Substitutions in a minibinder against a Paenibacillaceae glycosyltransferase

The target was a Paenibacillaceae glycosyltransferase involved in cell wall biosynthesis.

Target sequence: MSHTKIKVLHVVGRMHPGGIETLLMNVYRNIDRDKYEFHFAVQSAEPSFYDDEIRELGGTIFVQPPPKDGIRSFRKQLMANMNKYGPYAAVHSHVFGFSGYVLKLADKLGVPVRISHSHNTSDSKSSSPIRNLYRSYMRSLISRYSTNMLGCSRAACESLFGNSCWKDGRVDVFPNAITLAPYESLVQENRQELRRRFGAAEDELLIGHIGRFSKQKNHALLLDSFASLVKLRPKSRLLLCGDGPLRPEMEQKARELGIADKVSFLGLRKDVPELLGALDAFVLPSLYEGLGIVLIEAQAAGVPCLISEGVPREADLRIGLIERLAVNDSPERWAEALASLAERKNHGGGEWQERAEALGERGYDIRVSAARLERLYAG

Starting binder sequence: SEAEAEDLEIQIINGMYQFLLYNGAGDDDYTDPDNEDAVDDNSPEAKEREADLLPYFAERFRLLAAV

Co-folded model of the target and the binder:
Amino acid sequence: MSHTKIKVLHVVGRMHPGGIETLLMNVYRNIDRDKYEFHFAVQSAEPSFYDDEIRELGGTIFVQPPPKDGIRSFRKQLMANMNKYGPYAAVHSHVFGFSGYVLKLADKLGVPVRISHSHNTSDSKSSSPIRNLYRSYMRSLISRYSTNMLGCSRAACESLFGNSCWKDGRVDVFPNAITLAPYESLVQENRQELRRRFGAAEDELLIGHIGRFSKQKNHALLLDSFASLVKLRPKSRLLLCGDGPLRPEMEQKARELGIADKVSFLGLRKDVPELLGALDAFVLPSLYEGLGIVLIEAQAAGVPCLISEGVPREADLRIGLIERLAVNDSPERWAEALASLAERKNHGGGEWQERAEALGERGYDIRVSAARLERLYAG
Amino acid sequence: SEAEAEDLEIQIINGMYQFLLYNGAGDDDYTDPDNEDAVDDNSPEAKEREADLLPYFAERFRLLAAV
């Protein structure tokens, strides 16, 4: 076998916890590291959260000045570093529209695989001639110099590559993925023991939500809906996992609704698969979601989910676990739907193997995601 | 020349990038509706700044097309 690893360069801002960085670390943990070596071109010399793990996995981190300090110095240092630490079989760029220029430089250096990767949707509030010119010009560079064009969702692809991007055979959805092993392990768990771990009585209806306390996640509707659910099913408990700026207001709202003794504010948790495994229903009434990775996790755990129309349809595995409502449906309507969903004898979703296959087919299994990227990097 | 085209491209990209930063939006990843500090591209100040910069881009794109 070859003794020389195939080098892949990831171009990012910095390796702090975030959606991009979490995906890249999950990929690197799961690729064949005897064959592939990741390098990271970052824009800051300050130590970052993932730096030590990257080096432990056999990766390299190097720095170039950020584009804000001058495009000429960015070009000079990035190309110098690529020559020093290369040659690269692939450059995988995660810097939005600026990826167009990054991949132009990669092409100039003869890099055969050049991937632009969209991780966000654009905000339609902002419109100006220069901003539109930048989007158009950088999109033209992406189109000219990319060999592959990835996005975490259809909307993310359209945002970076244009609404007509689906006519381009290089464009594909590459969703954020999860590690399946913790959810597979739930098959062996005693459900009543999990419920006791989270303080649930044997006969309580256990409802859960995981998310930041922000306006986007819409905890206000959740609490109104849960108050109505308690009138229908007095033996109910709501678990709220997460933290955020609106938490104190939501604690006060629970007191004002007279349900504070039935709502557990758990804070940030490391045992999310176990929490999901204990629930009778998961609820996500968000005003909008990029994907809603927590909904993917809930389905992996086999939990029935009541969600808003603000959650993208890509997040539905289509295995019978999802019910949808509008955010402007009444709290009473949400409560009735939640009671019906949580009390079904057949929760849907099938056995673990069926859920695991659905996750893999939709691109949500990190092992499948890593294998896809290996195939792209090989050319 | 190819060097002349590369230099013009760097000037164009840098100018557009600095415009985005000056308006407080930063780079392309403005997508957070909870960001109360987000710059409104439609404000009179932003429109005036943009009008001042448009001749710079027009000239450079004209020069690039001629190379």

All structures and binding effects here were computed rather than measured, and experiments might disagree with them.

The first mutant was L54->H, made on the starting binder, which served as the initial reference. L54, in binder helix 2, rested against target I130. Predicted binding was about the same, and the reference was kept. H54 had no stable target contact, but the binder shifted, bringing its Y17, Y30 and D32 against target I71, G13 and F96, while its E50 lost a hydrogen bond to target S128. The gains may have offset the losses.

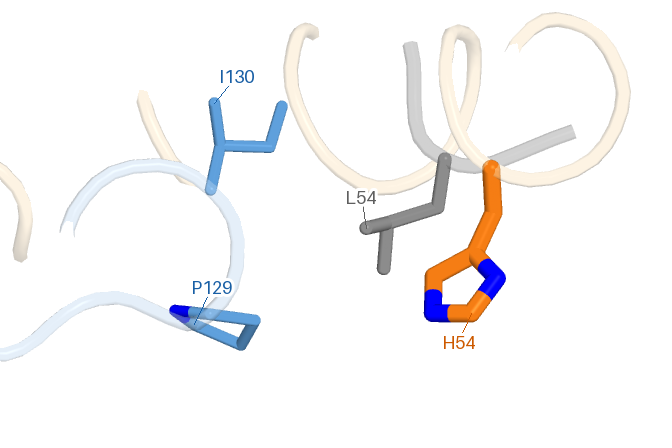
Binder L54->H near target P129 and I130, with the old side chain in gray, the new one in orange and target residues in blue. In every panel, a dashed line is a polar contact in that particular model; only those that persist from model to model count as bonds in the text.

D7->W replaced a helix 1 aspartate that formed a salt bridge with target R72. The mutant came out level in the prediction, so D7 stayed. W7 lay against the same arginine, suggesting that an aromatic face could stand in for the charge pair without improving on it.

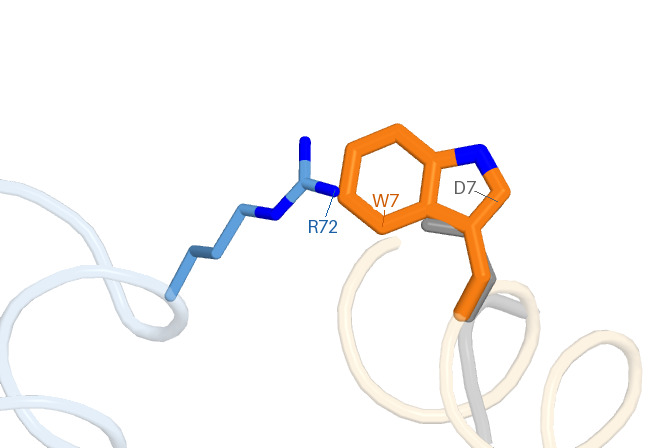
Binder D7->W beside target R72.

T31->S altered a binder loop residue with no consistent target contact. The calculation had no clear preference, and the substitution was set aside. S31 only grazed target F96, so the methyl group that distinguishes threonine from serine probably mattered little here.

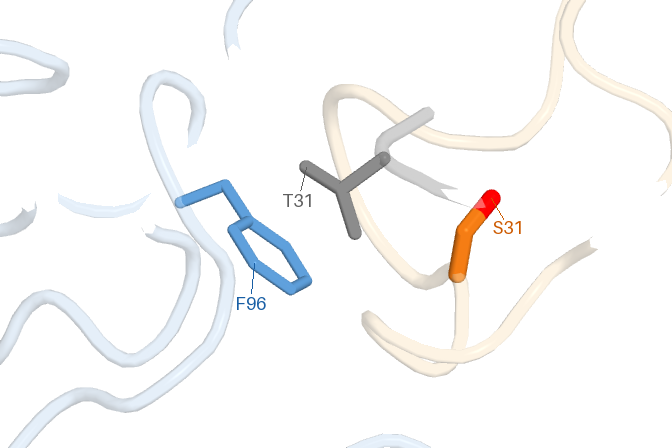
Binder T31->S near target F96, with the old binder overlaid on the new pose.

D28->I + F57->S changed two binder residues: D28 in the loop, which leaned on target F96, and F57 in helix 2, which touched target I130. Predicted binding was far weaker, and neither was kept. I28 had no lasting contact, and S57 merely brushed target R269. The binder moved, its helix 2 reaching target T22 and N176, while its D41 let go of target S126, S128 and R131. Removing a large hydrophobic group from I130 and a loop contact from F96 could each have unsettled the pose, but their effects could not be separated.

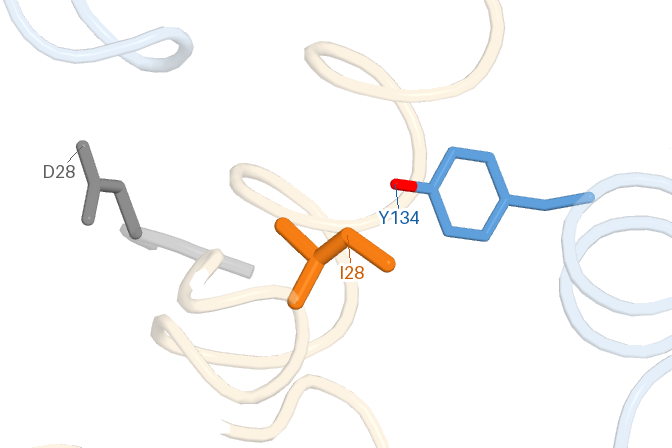
Binder D28->I with target Y134, the old binder superimposed on the new pose.

F19->I exchanged a helix 1 ring that sat against target I130 for a branched aliphatic side chain. Predicted binding hardly changed, and F19 remained. I19 still reached I130. Binder L54 gained target P129, while binder M16 and L53 lost target Y137 and I130, respectively. A hydrophobic side chain seemed sufficient at position 19, aromatic or not.

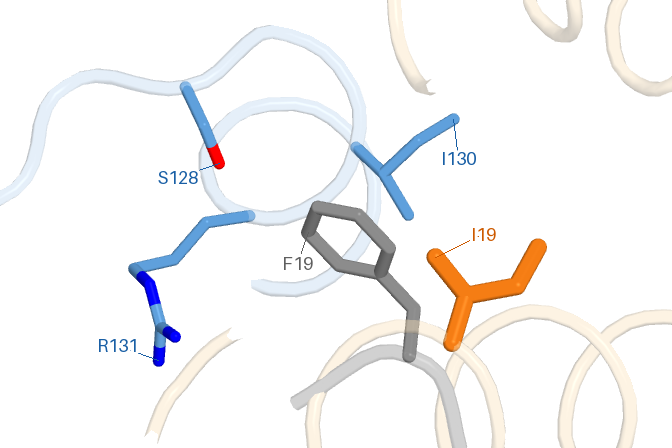
Binder F19->I with target S128, I130 and R131.

Y30->N replaced a loop tyrosine that had no settled contact with the target in the reference. The substitution was expected neither to help nor to hurt and was not adopted. N30 found no partner either, so the position apparently contributed little in this version of the loop.

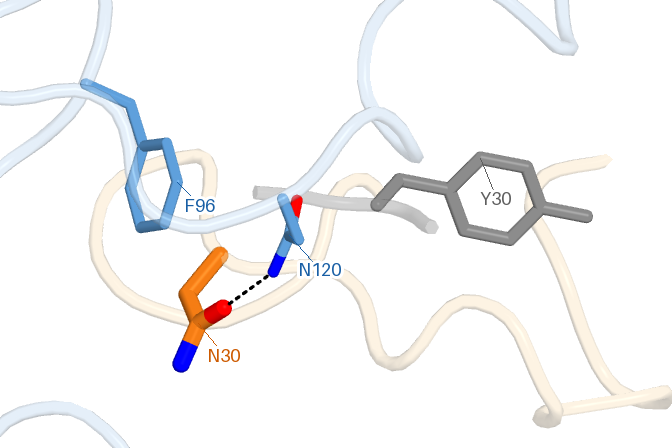
Binder Y30->N with target F96 and N120, the old binder overlaid on the new pose.

D29->P + D41->E replaced two loop aspartates. Binder D29 only skimmed target F96, whereas binder D41 touched target S126 and S128, hydrogen bonded to S126 and formed a salt bridge with target R131. The mutant was predicted to bind more tightly and became the reference. P29 nestled against target V95 and F96, and binder Y30 reached target P66. E41 kept the hydrogen bond and salt bridge, now lying along S126 and R131. Proline plausibly suited the nonpolar patch better than a carboxylate, and glutamate offered extra reach, but neither substitution could be credited alone.

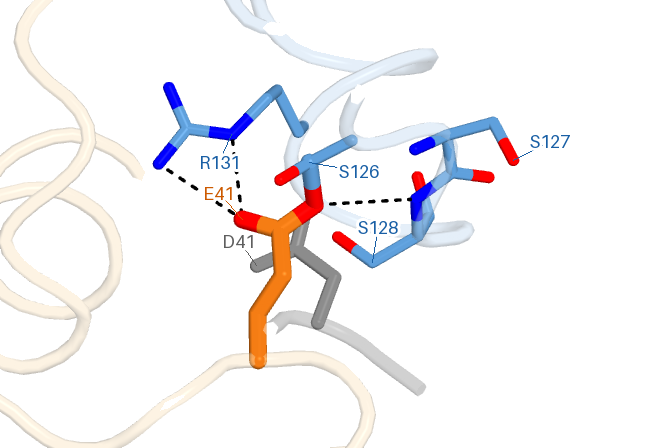
Binder D41->E with target S126, S127, S128 and R131.

E6->W removed a helix 1 glutamate that formed salt bridges with target R75 and K108. It was disfavored by the calculation, and E6 was retained. W6 spread across target R75, Y101, K104, L105 and K108, but the salt bridges were gone, as was a hydrogen bond from binder N14 to the backbone of target I71. On this positively charged surface, broader packing apparently did not repay the lost polar interactions.

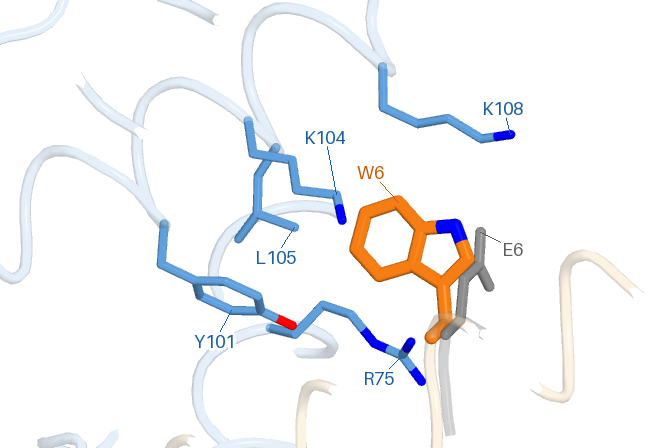
Binder E6->W among target R75, Y101, K104, L105 and K108.

G26->L added a side chain at a loop glycine that had no regular target contact. This mutant came out ahead in the prediction and became the reference, with P29 and E41 carried along. L26 settled against target Y134, and binder L20 gained target I130. Binder Y30 lost target P66, and binder E41 lost its salt bridge to target R131. Covering the tyrosine ring with a nonpolar side chain probably outweighed those losses.

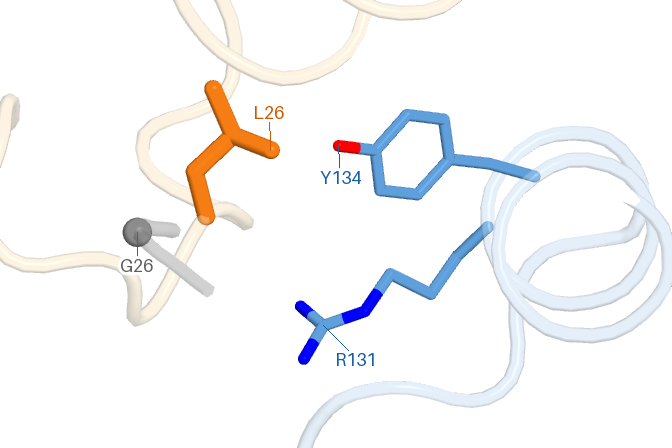
Binder G26->L near target R131 and Y134.

P29->T replaced the loop proline that rested on target V95 and F96. The mutant was predicted to bind more weakly, so proline stayed. T29 held F96 but not V95, and binder D27 lost its own contact with F96, although the salt bridge from binder E41 to target R131 returned. Proline may have supplied both a nonpolar surface and a backbone constraint that held the loop against this patch.

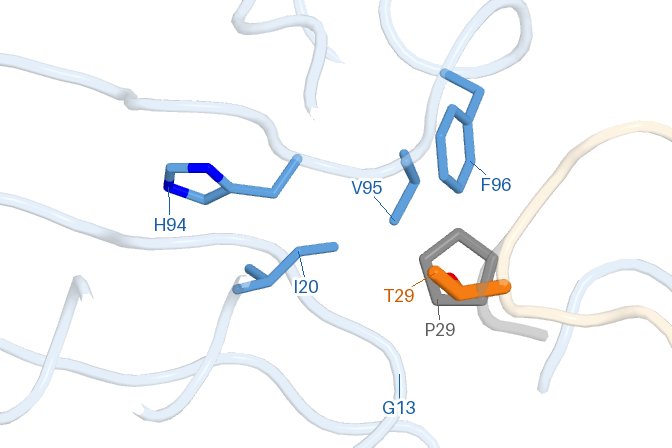
Binder P29->T with target G13, I20, H94, V95 and F96.

E9->K reversed a charge in helix 1. Binder E9 lay against target Y101, K104 and Y137, with a salt bridge to K104 and a hydrogen bond to Y137. Predicted binding was roughly unchanged, and the reference stood. K9 gave up these interactions and placed a positive charge near K104. However, binder E6 switched from target R75 and K108 to K104, and binder Y30 gained target P66 and F98. These rearrangements may have absorbed the cost.

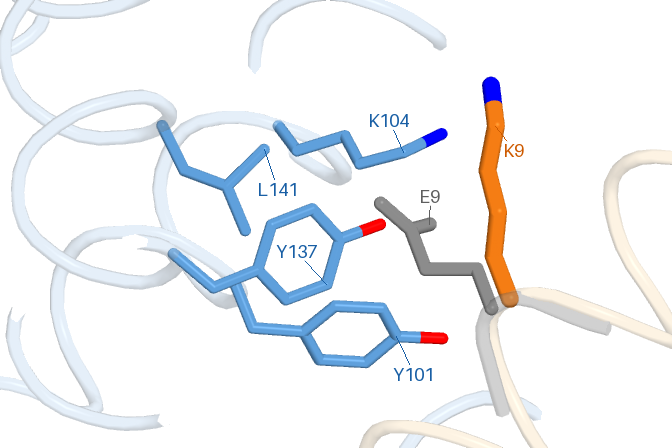
Binder E9->K with target Y101, K104, Y137 and L141.

F61->L shrank a helix 2 residue in contact with target L133 and Y137. It was about neutral in the calculation and was not carried forward. L61 kept both partners, while binder L64 gained target Y137 and binder L53 lost target I130. Leucine seemed to cover this hydrophobic surface about as well as phenylalanine.

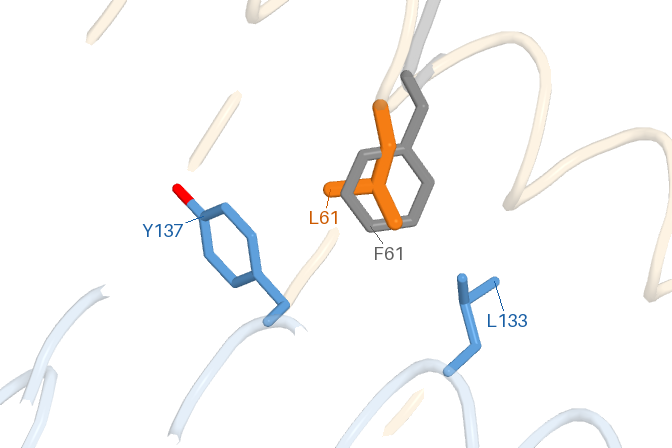
Binder F61->L beside target L133 and Y137.

D27->G removed a loop side chain that touched target F96 and formed a salt bridge with target R131, while sitting near the like charge of target D123. The substitution was expected to hurt binding and was dropped. G27 made no persistent contact. Binder Y30 and P33 found new aromatic partners on the target, but binder Y17 and L20 lost target Y134 and I130, and the backbone of binder A25 lost a hydrogen bond to R131. The aspartate probably anchored the loop enough to outweigh any repulsion, and glycine may also have added flexibility.

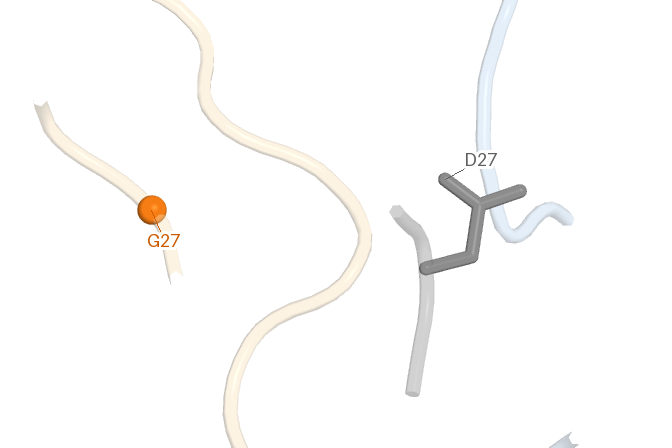
Binder D27->G, with the old binder superimposed on the new pose.

P29->L + L53->I changed the loop proline on target V95 and F96 along with a helix 2 leucine on target I130. The pair came out behind in the prediction, leaving the reference as it was. L29 kept only F96, I53 scarcely reached I130, and binder D27 again lost F96. New polar links to target S127, R131 and R135 did not make up the difference. The resemblance to P29->T suggested that losing proline was costly, though L53->I may also have contributed.

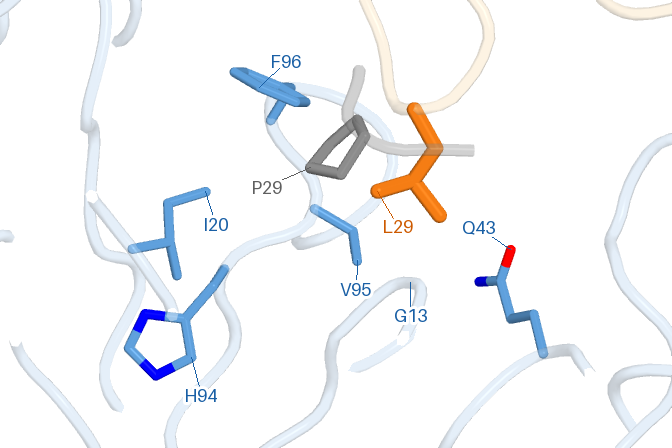
Binder P29->L with target G13, I20, Q43, H94, V95 and F96.

I13->V shortened a helix 1 residue lodged among target I71, Y101, Y137 and M138. The mutant was predicted to bind about as tightly as the reference, and I13 was kept. Of those partners, V13 lost only Y101. Binder Y30 gained target F98, and binder L54 slipped off target I130. The pocket appeared to tolerate a slightly smaller hydrophobic residue.

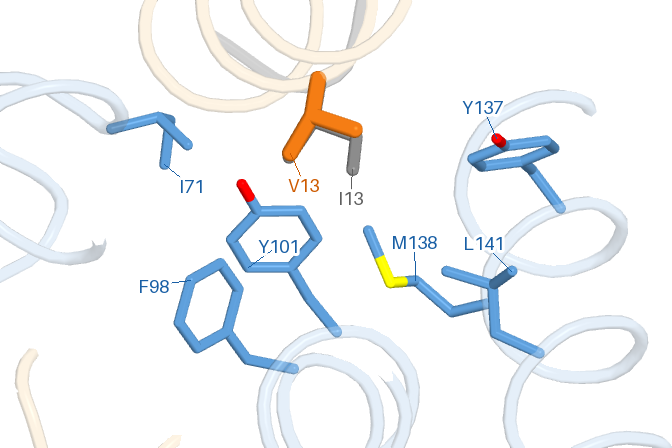
Binder I13->V among target I71, F98, Y101, Y137, M138 and L141.

N23->I replaced a helix 1 asparagine with no sustained target contact. It was favored by the calculation, and the mutant became the reference. I23 only lightly touched target S126 and S128. Binder E41 gained hydrogen bonds to the side chain and backbone of target S127, and binder Y30 regained target P66, while binder L21 and D27 lost target K68 and F96. The isoleucine's own contacts did not explain the result, which may have come from an adjustment of the neighboring loop.

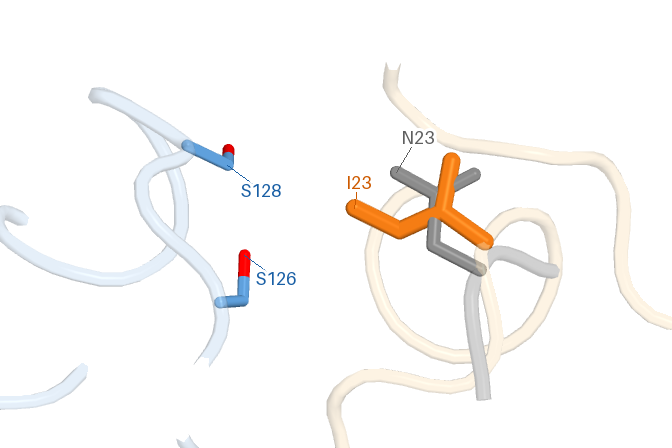
Binder N23->I near target S126 and S128.

The best design overall carried N23->I + G26->L + D29->P + D41->E, and its predicted binding was far stronger than that of the starting binder. Its interface was modelled with confidence.

Final binder sequence: SEAEAEDLEIQIINGMYQFLLYIGALDDPYTDPDNEDAVDENSPEAKEREADLLPYFAERFRLLAAV

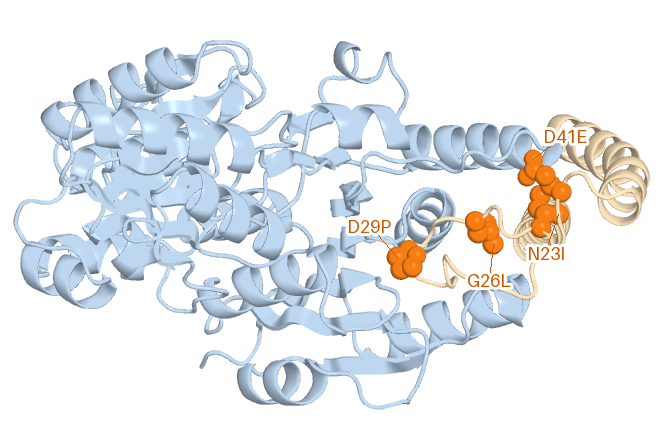
The whole final complex, with the target in pale blue, the binder in pale orange and side chains that differ from the start as orange spheres.

Taken together, the predictions favored a binder with hydrophobic helical faces and a well-anchored loop. In helix 1, binder I10, I13, M16, Y17 and L20 covered a surface that included target I71, Y101, Y134 and Y137. Binder F19, L53, L54 and F57 gathered around target I130, and binder F61 lay on target L133 and Y137. Smaller nonpolar side chains were tolerated at binder positions 13, 19 and 61, as was histidine at 54, but none brought a predicted gain. Among the helix 1 charges, glutamate was preferred to tryptophan at position 6, facing target R75 and K108, whereas positions 7 and 9 accepted the substitutions tried.

The favored substitutions lay in or next to the binder loop: isoleucine at 23, leucine at 26 against target Y134, and proline at 29 against target V95 and F96. Glutamate at 41, which hydrogen bonded to target S126 and S127, was tested only together with that proline. The calculation also preferred keeping aspartate at binder position 27, near target R131. It argued against glycine there, against threonine and possibly leucine in place of binder P29, and most strongly against D28->I + F57->S, which gave up contacts with target F96 and I130 at the same time.